# Interface mutations in a minibinder against ribonuclease VapC

Target, ribonuclease VapC from an Actinomycetota bacterium: MCRDEGAHGGPGRQGVSVGYVESSALVKLAINEPEAPSLRQAIRSHDQLATSELAFLEVGRAARRDDGDDGLARTRAVMLPFVPVTIDRRILEAAVGIDPTTLRSLDAIHVATALGLQMPDLVFYSYDQRTISAAEANGLTVASPGA

Starting binder, 74 residues: MKKKFTLEELEELWEEFLDFYVRTIESFEKLIKSTGDPEAKSYYEKLRDYFRSQSEEYEEEYEELLERAEREEQ

Predicted starting complex, target first:
């Protein structure tokens, strides 16, 4: 019998609260949109913060467009405490299956990444209506503080 | 046109996210102490070490950002 050695940081981690913040929400923090104070307050309740490794690309490009190198620097500051979950084959295959098929591929990756953490108390933070709907349909608890 | 951060807002942003960063490290240290599974413990140690490695270059960038913002607000 092989030992079961695959449970690190995954399902069954009781007492750890995780906030998953996808790119539409992270952008608000980096460019100081009106929802940013409410979002900062909400995520303080979590023991850990997570996002996709993809988020640096998405947020960095948006913030750089907004305010150049200063925007990029703020992206690094905002993302500092976040676990950047690696996109592997398992997540890509899960993202292919996320409905509806009109959801953008990058948004499907965020939903699949959050689901792949297998944490029933996870809160998924988004302000994009299509992503919110897909996350809720897949059983994620979604929050959009200050919206 | 989107409003840029004031110096006060930048200081608040940076301080709050450094606080989140410290709490992230503390959360993993707590897991390291309480976890009996050696593989899970090793994973948490790798994450803790990843976060600890981020600090020096990040602090330099923060100081540069504050200096630029201070000049622009004067």
């Amino acid at each position: 019998m092989c030992r079961d050695e695959g449970a690190h940081g995954g399902p069954g981690r009781q007492g750890v609260s995780v906030g998953y913040v996808e790119s539409s929400a992270l952008v608000k923090l980096a460019i100081n949109e009106p929802e940013a104070p409410s979002l900062r307050q909400a995520i303080r309740s979590h023991d850990q913060l997570a996002t996709s490794e993809l988020a640096f690309l998405e947020v960095g490009r948006a913030a750089r467009r907004d305010d150049g190198d200063d925007g990029l620097a703020r992206t690094r500051a905002v993302m500092l405490p976040f676990v950047p979950v690696t996109i592997d084959r398992r997540i890509l295959e899960a993202a292919v299956g996320i409905d509806p098929t009109t959801l953008r591929s990058l948004d499907a990756i965020h939903v699949a990444t959050a689901l792949g953490l297998q944490m029933p108390d996870l809160v998924f933070y988004s302000y994009d209506q299509r992503t919110i709907s897909a996350a809720e349909a897949n059983g994620l608890t979604v929050a959009s503080p200050g919206a | 046109m989107k409003k840029k951060f004031t110096l006060e807002e930048l200081e608040e942003l940076w301080e709050e996210f450094l606080d989140f960063y410290v709490r992230t490290i503390e959360s993993f240290e707590k897991l390291i102490k309480s976890t009996g599974d050696p593989e899970a413990k090793s994973y948490y140690e790798k994450l803790r070490d990843y976060f600890r490695s981020q600090s020096e270059e990040y602090e330099e960038e923060y100081e540069e950002l504050l200096e630029r913002a201070e000049r622009e607000e004067q």

The binder's two helices lay across a largely nonpolar target stretch, A77 to V83. Helix 1 also met target R40, I43, R44 and L49, while the N-terminal loop reached target A30 to N32 and R74, near the acidic D67 and D70. All structures and outcomes here were computed, and none was measured in an assay. Each mutant was made from, and compared with, the best design so far, called the baseline.

## The central patch and its borders

Predicted binding under F17->Y/D19->R/Y43->Q was severely impaired, and no reliable complex emerged. Binder F17 had rested against target L29, R40, V78 and P81, where an added hydroxyl may be hard to bury. Binder D19 had formed a salt bridge with target R44, which arginine would tend to repel. Binder Y43 had made no lasting contact.

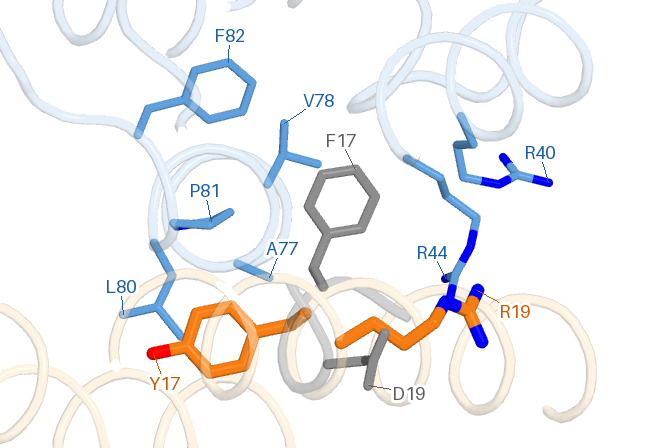
F17->Y/D19->R overlaid on the baseline pose near target R40, R44, V78 and P81, with old side chains gray, new ones orange and target residues blue. These views use one predicted model apiece and draw its polar contacts as dashes; the text follows the consensus of the predictions, so the two can differ.

F5->V/Y50->F/Q54->A was a large predicted regression from the baseline. Binder F5 had covered target A30, I31, N32 and R74, a span that valine probably cannot match. Binder Y50 and Q54 had touched target P84 and L80, respectively. The mutant could not be placed with confidence, and no single mutation could be blamed.

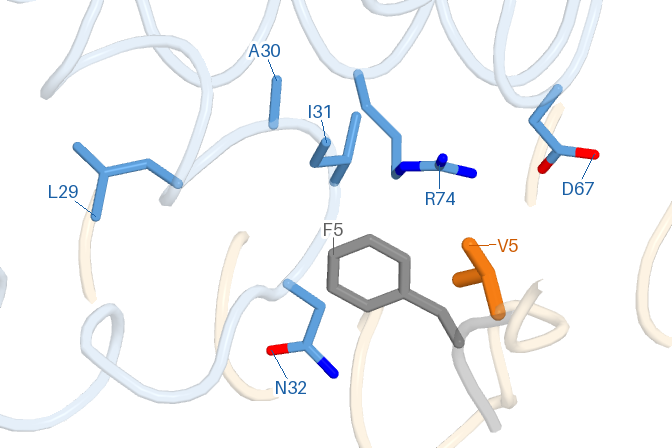
F5->V overlaid on the baseline pose, beside target A30, I31, N32 and R74.

Q54->N/Y58->F brought a gain in modelled complex formation and became the baseline. The shorter binder N54 withdrew from target L80, while F58 kept L80 and released A77. Binder E61 gained target R76 and A77, although binder L13, W14 and D19 lost contacts. Less polar surroundings may suit the target leucine, but neither mutation was tried alone.

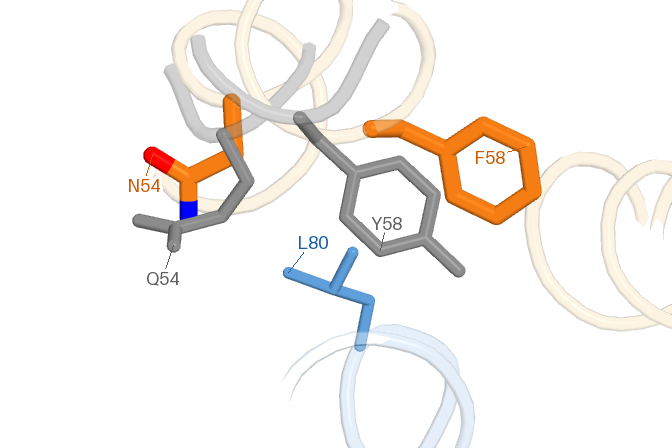
Q54->N/Y58->F around target L80, with the old binder overlaid on the new pose.

Given F58->Y/L65->M, binding was expected to diminish. The restored binder tyrosine touched target R76 as well as L80, whereas binder M65 kept target R74 but lost A73. Binder E61 also left target R76. Either the returning hydroxyl or the more flexible methionine could have been responsible.

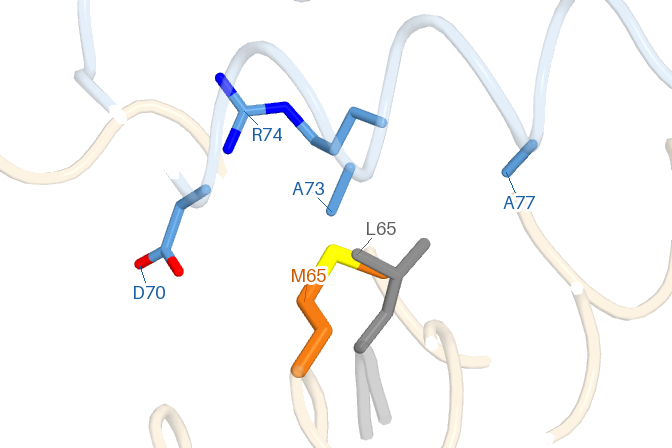
L65->M beside target D70, A73, R74 and A77.

## The N-terminal loop and the helical faces

Computed binding under F5->M/E61->D/R68->K was greatly impaired. The binder shifted, and M5 lacked the phenylalanine's contacts with target A30 and I31. Binder K4 lost its hold on target N32, D66 and R74. Salt bridges from binder D61 to target R76 and binder K68 to target D70 apparently could not compensate for the loosened loop.

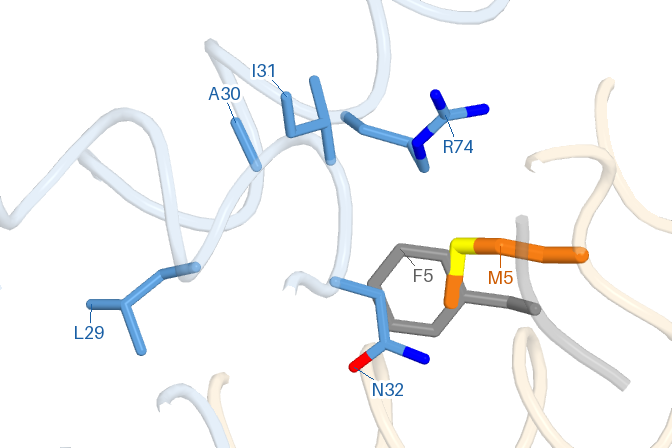
F5->M with target A30, I31, N32 and R74.

F5->I/R23->L/K30->L fell far below the baseline in the prediction and gave no dependable pose. Besides removing the loop's aromatic ring, it removed the binder R23 side chain, which had hydrogen-bonded to the backbone of target R44 and H46. A leucine side chain cannot donate such bonds. Binder K30 had only grazed target V16.

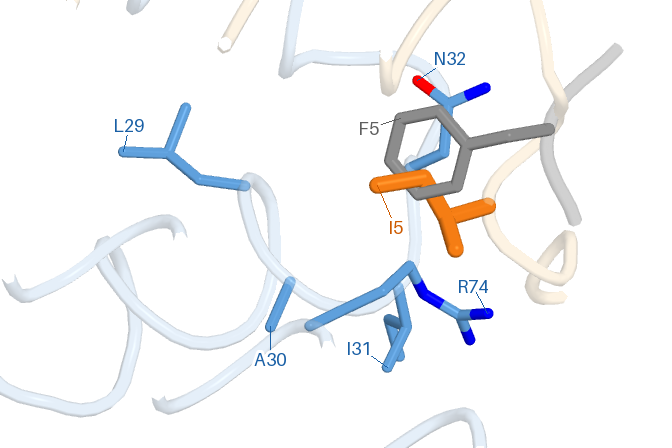
F5->I superimposed on the baseline pose near target A30, I31, N32 and R74.

E16->Q/F20->D/E57->Y caused a large loss in predicted complex formation, leaving the binder's placement uncertain. Binder F20 had sat among target I43, R44, L49 and P81, largely hydrophobic surroundings in which aspartate would probably be costly to bury. Binder E16 also gave up the charge that paired with target R40, and binder E57 had lain against target L80.

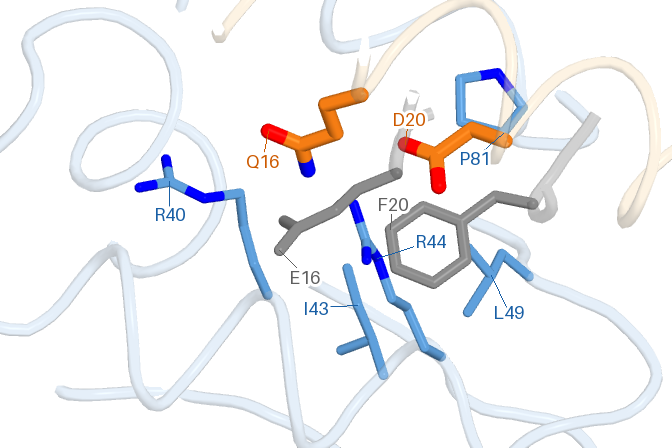
E16->Q/F20->D with target R40, I43, R44, L49 and P81.

With F5->S/F20->I, much weaker binding was expected. Binder S5 no longer held the target, and I20 kept target R44, L49 and P81 but lost I43. The binder moved, its K4 losing contacts while its T6 and E9 found target D70 and R74. These new interactions seemed a poor exchange for the aromatic packing.

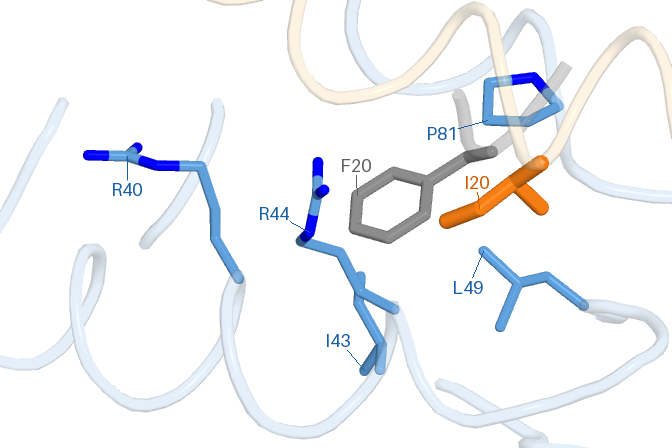
F20->I among target I43, R44, L49 and P81.

Modelled binding under F17->I/Y44->S/E61->D was sharply impaired, with no trustworthy pose. Isoleucine may not fill the space binder F17 had occupied by target R40, V78 and P81. Aspartate shortened binder E61, which had reached target R76, A77 and L80. Binder Y44 had merely skimmed target G10 to R13.

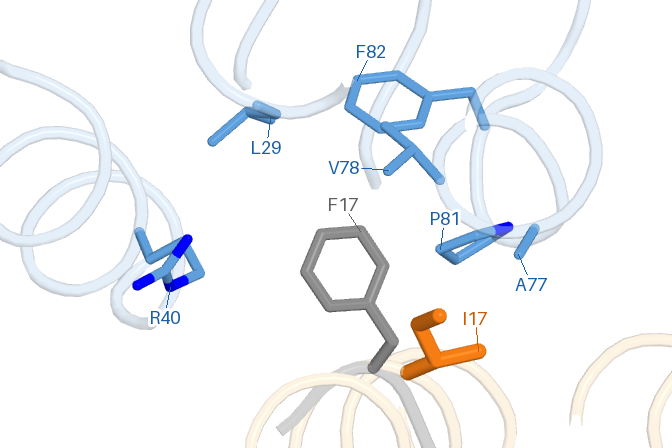
F17->I near target L29, R40, V78 and P81.

L13->M/L65->V was a steep computed regression. Binder M13 settled against target R40, and V65 retained target A73 and R74, so the local contacts did not explain the result. Farther away, hydrogen bonds from binder K4 to target N32 and from binder T24 to target P81 disappeared.

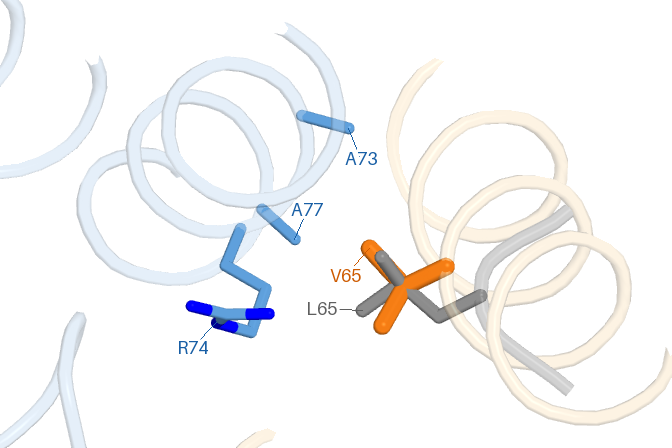
L65->V facing target A73, R74 and A77.

K4->R/F5->I produced a heavy loss in modelled complex formation, and no clear binding arrangement was found. Binder K4 had engaged target N32, D66, D67 and R74. Arginine preserves its charge, so the likelier cause was the exchange of the flat ring at binder position 5 for a smaller, branched side chain.

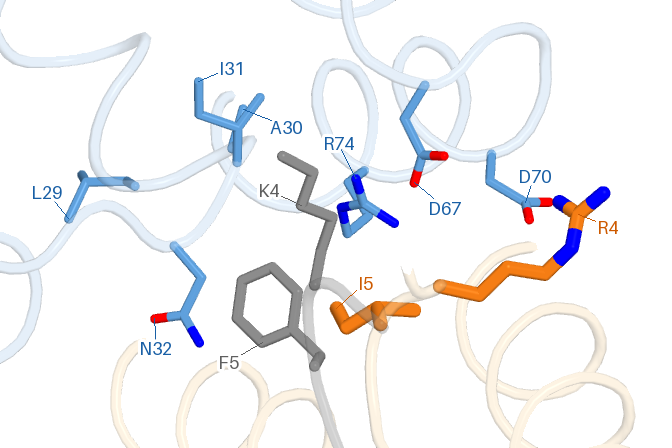
K4->R/F5->I overlaid on the baseline pose by target I31, N32, D67 and R74.

Given K4->R/R23->K/A40->L, binding was expected to improve, and this mutant became the baseline. Binder R4 kept the backbone hydrogen bond to target N32 and the salt bridge with D66, stayed against R74, and traded D67 for I31. Binder K23 bonded to the backbone of target R44 but no longer H46, and binder L40, like the alanine, made no persistent contact. Arginine's longer reach may have helped, though its contribution was not isolated.

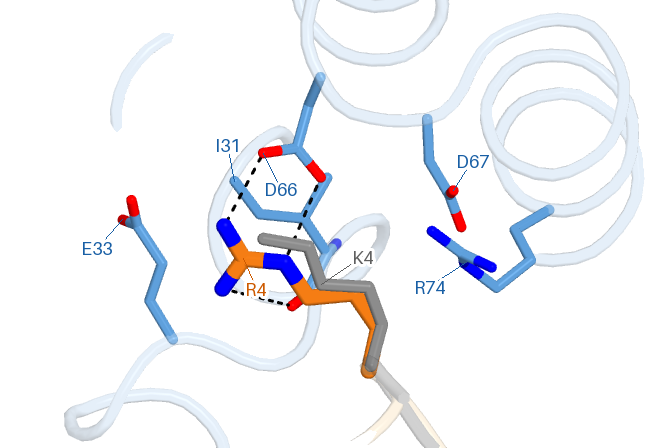
K4->R with target I31, D66, D67 and R74.

## The surface around target A77 to V83

Predicted binding under F17->W/Y21->L was strongly impaired. Binder W17 kept the phenylalanine's partners, adding target L29 and a hydrogen bond to the V78 backbone. Binder L21 retained target P81 but lost L80, and binder T24 lost its bond to target P81. The bulkier ring and smaller neighbour may together have disturbed the seating of helix 1.

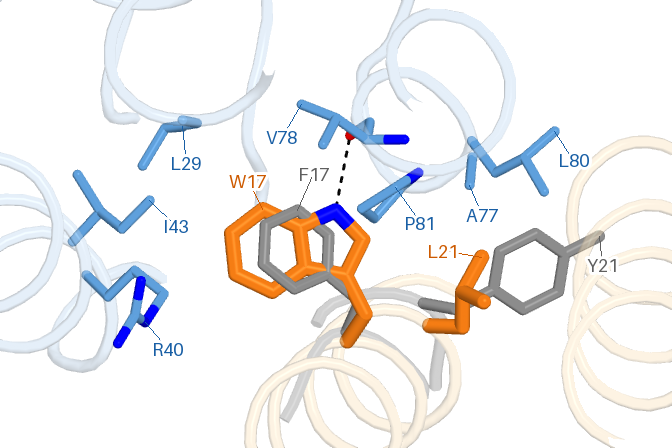
F17->W/Y21->L among target L29, R40, V78, L80 and P81.

F17->W/S34->E/E72->R was also computed to fall far short of the baseline. Binder W17 made the same added contacts, E34 only brushed target R13, and R72 replaced a like-charge approach to target D70 with a salt bridge. However, binder R4 lost target I31, N32 and D66, which may have outweighed those local gains.

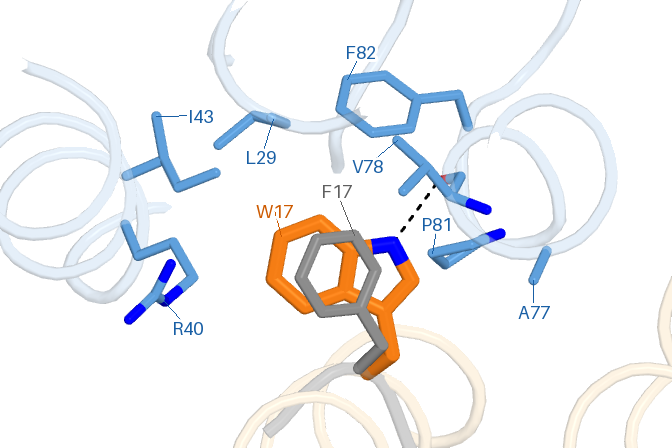
F17->W beside target L29, R40, V78 and P81.

The predicted consequence of L13->M/E61->D/Y62->H for complex formation was a large loss. Binder E61 had lain along target R76, A77 and L80, and binder Y62 had touched target A77 and hydrogen-bonded to its backbone. Neither replacement maintained a contact, suggesting that both were too short. Binder position 13 remained marginal to the interface.

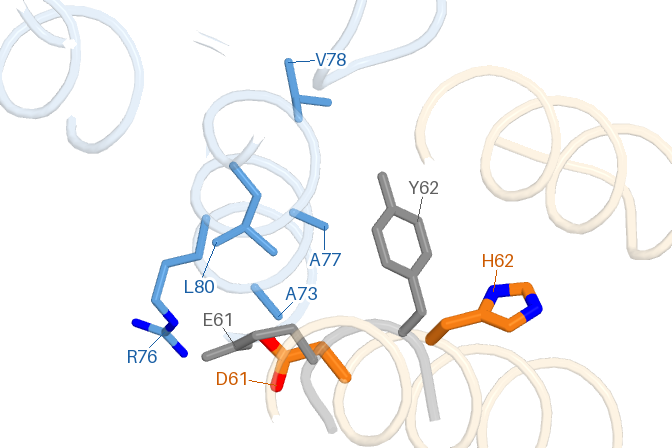
E61->D/Y62->H opposite target R76, A77 and L80.

For L13->E/Y21->I, greatly diminished binding was expected, and the complex could not be modelled reliably. Binder L13 had lightly touched target R40 and V78, so glutamate may have put a charge too near nonpolar surface. Isoleucine removed the binder ring that had covered target L80 and P81.

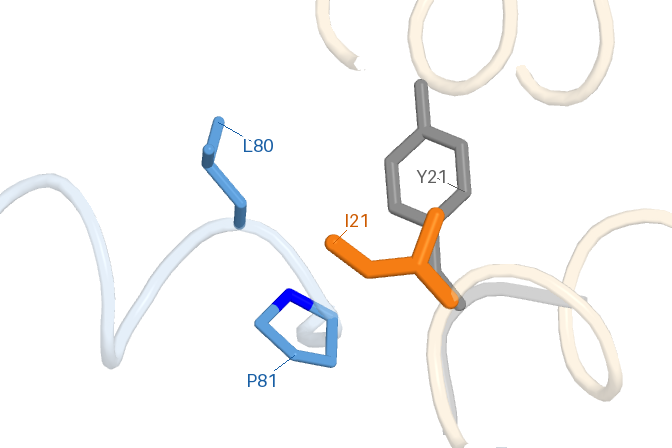
Y21->I next to target L80 and P81.

Computed binding under K3->H/F51->M was badly impaired, with no convincing placement of the binder. Binder K3 had lacked a regular partner, whereas F51 had spanned target P81, F82 and V83. A flexible methionine may cover that surface less well than a rigid ring, although an effect of the histidine could not be excluded.

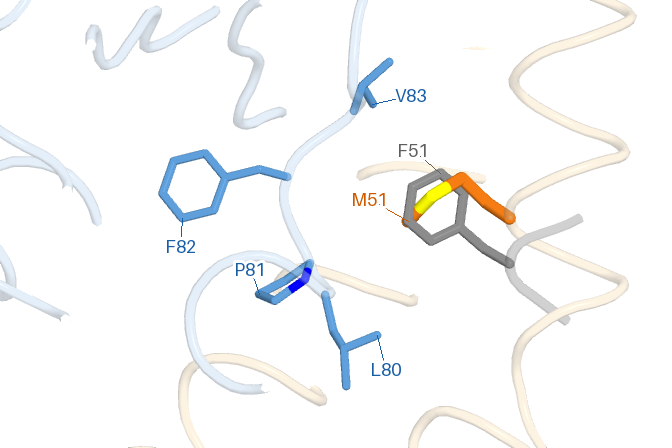
F51->M by target L80, P81, F82 and V83.

K3->H/Y21->L was a major predicted step back from the baseline. Binder L21 still reached target L80 and P81, so its contacts offered little explanation. Binder H3 now met target N32, while binder R4 lost target I31, N32 and D66, pointing to a rearranged loop as a possible cause.

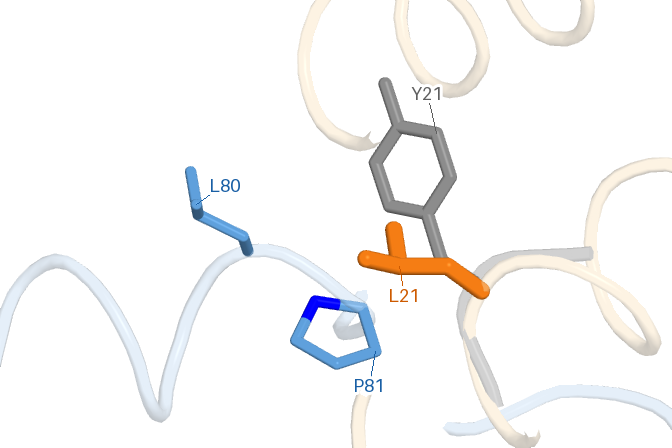
Y21->L with target L80 and P81.

K3->H/F17->W gave a large loss in modelled complex formation. Binder H3 made only glancing contact with target I31 and E33. Binder W17 added target L29 and hydrogen bonds to the A77 and V78 backbone, but binder Y21, T24 and E61 lost their links to target L80, P81 and A77, respectively. Tryptophan may have gained its contacts at its neighbours' expense.

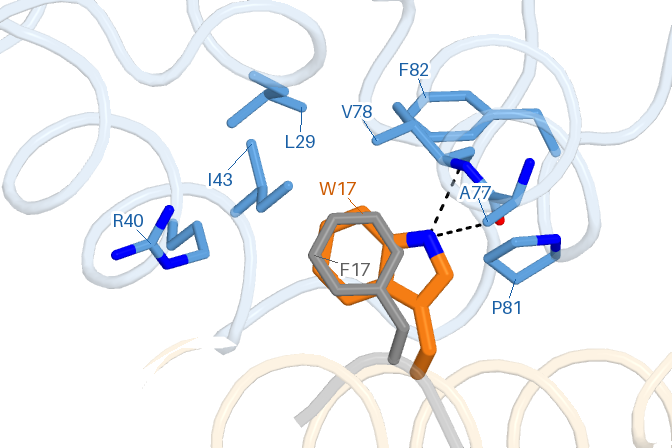
F17->W among target L29, R40, A77, V78 and P81.

## The complete interface

The best design carried K4->R/R23->K/A40->L/Q54->N/Y58->F. It was predicted to bind far better than the starting design, and its interface was modelled with confidence.

Final binder: MKKRFTLEELEELWEEFLDFYVKTIESFEKLIKSTGDPELKSYYEKLRDYFRSNSEEFEEEYEELLERAEREEQ

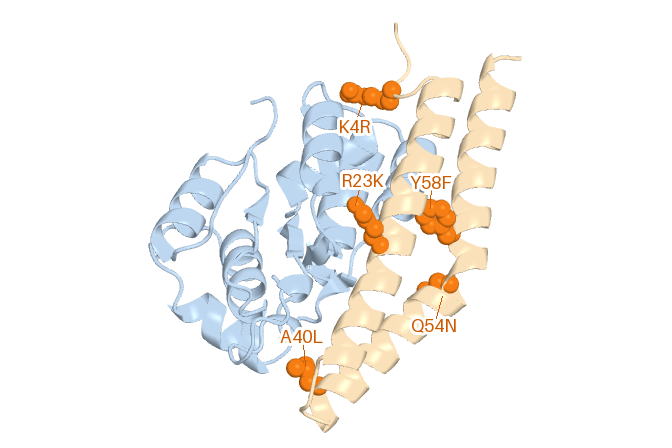
The final complex, with the target pale blue, the binder pale orange and side chains that differ from the start as orange spheres.

Because every mutant combined mutations, the preferences at single positions remained inferences. The predictions favored an aromatic binder face on the target's nonpolar patch: binder F17 at target V78 and P81, F20 at target I43 and L49, Y21 at target L80 and P81, and F51 along target P81 to V83. Near target L80, they favored binder F58 together with the short N54.

In the binder loop, they favored phenylalanine at position 5, against target A30 to N32 and R74, beside a long, positive side chain at position 4 that paired with target D66. Around the core, the preferred design had salt bridges from binder E16, K30 and R68 to target R40, D47 and D70, respectively. Binder K23, T24 and Y62 donated hydrogen bonds to the target backbone, and binder E61 and L65 reached the target helix around A77.

The predictions argued against smaller or nonaromatic residues at binder positions 5, 17, 20, 21 and 51, tyrosine or tryptophan at 17, and aspartate at 61, since every mutant containing one fared far worse. They favored keeping the loop and the aromatic face seated together over adding a local hydrogen bond or salt bridge.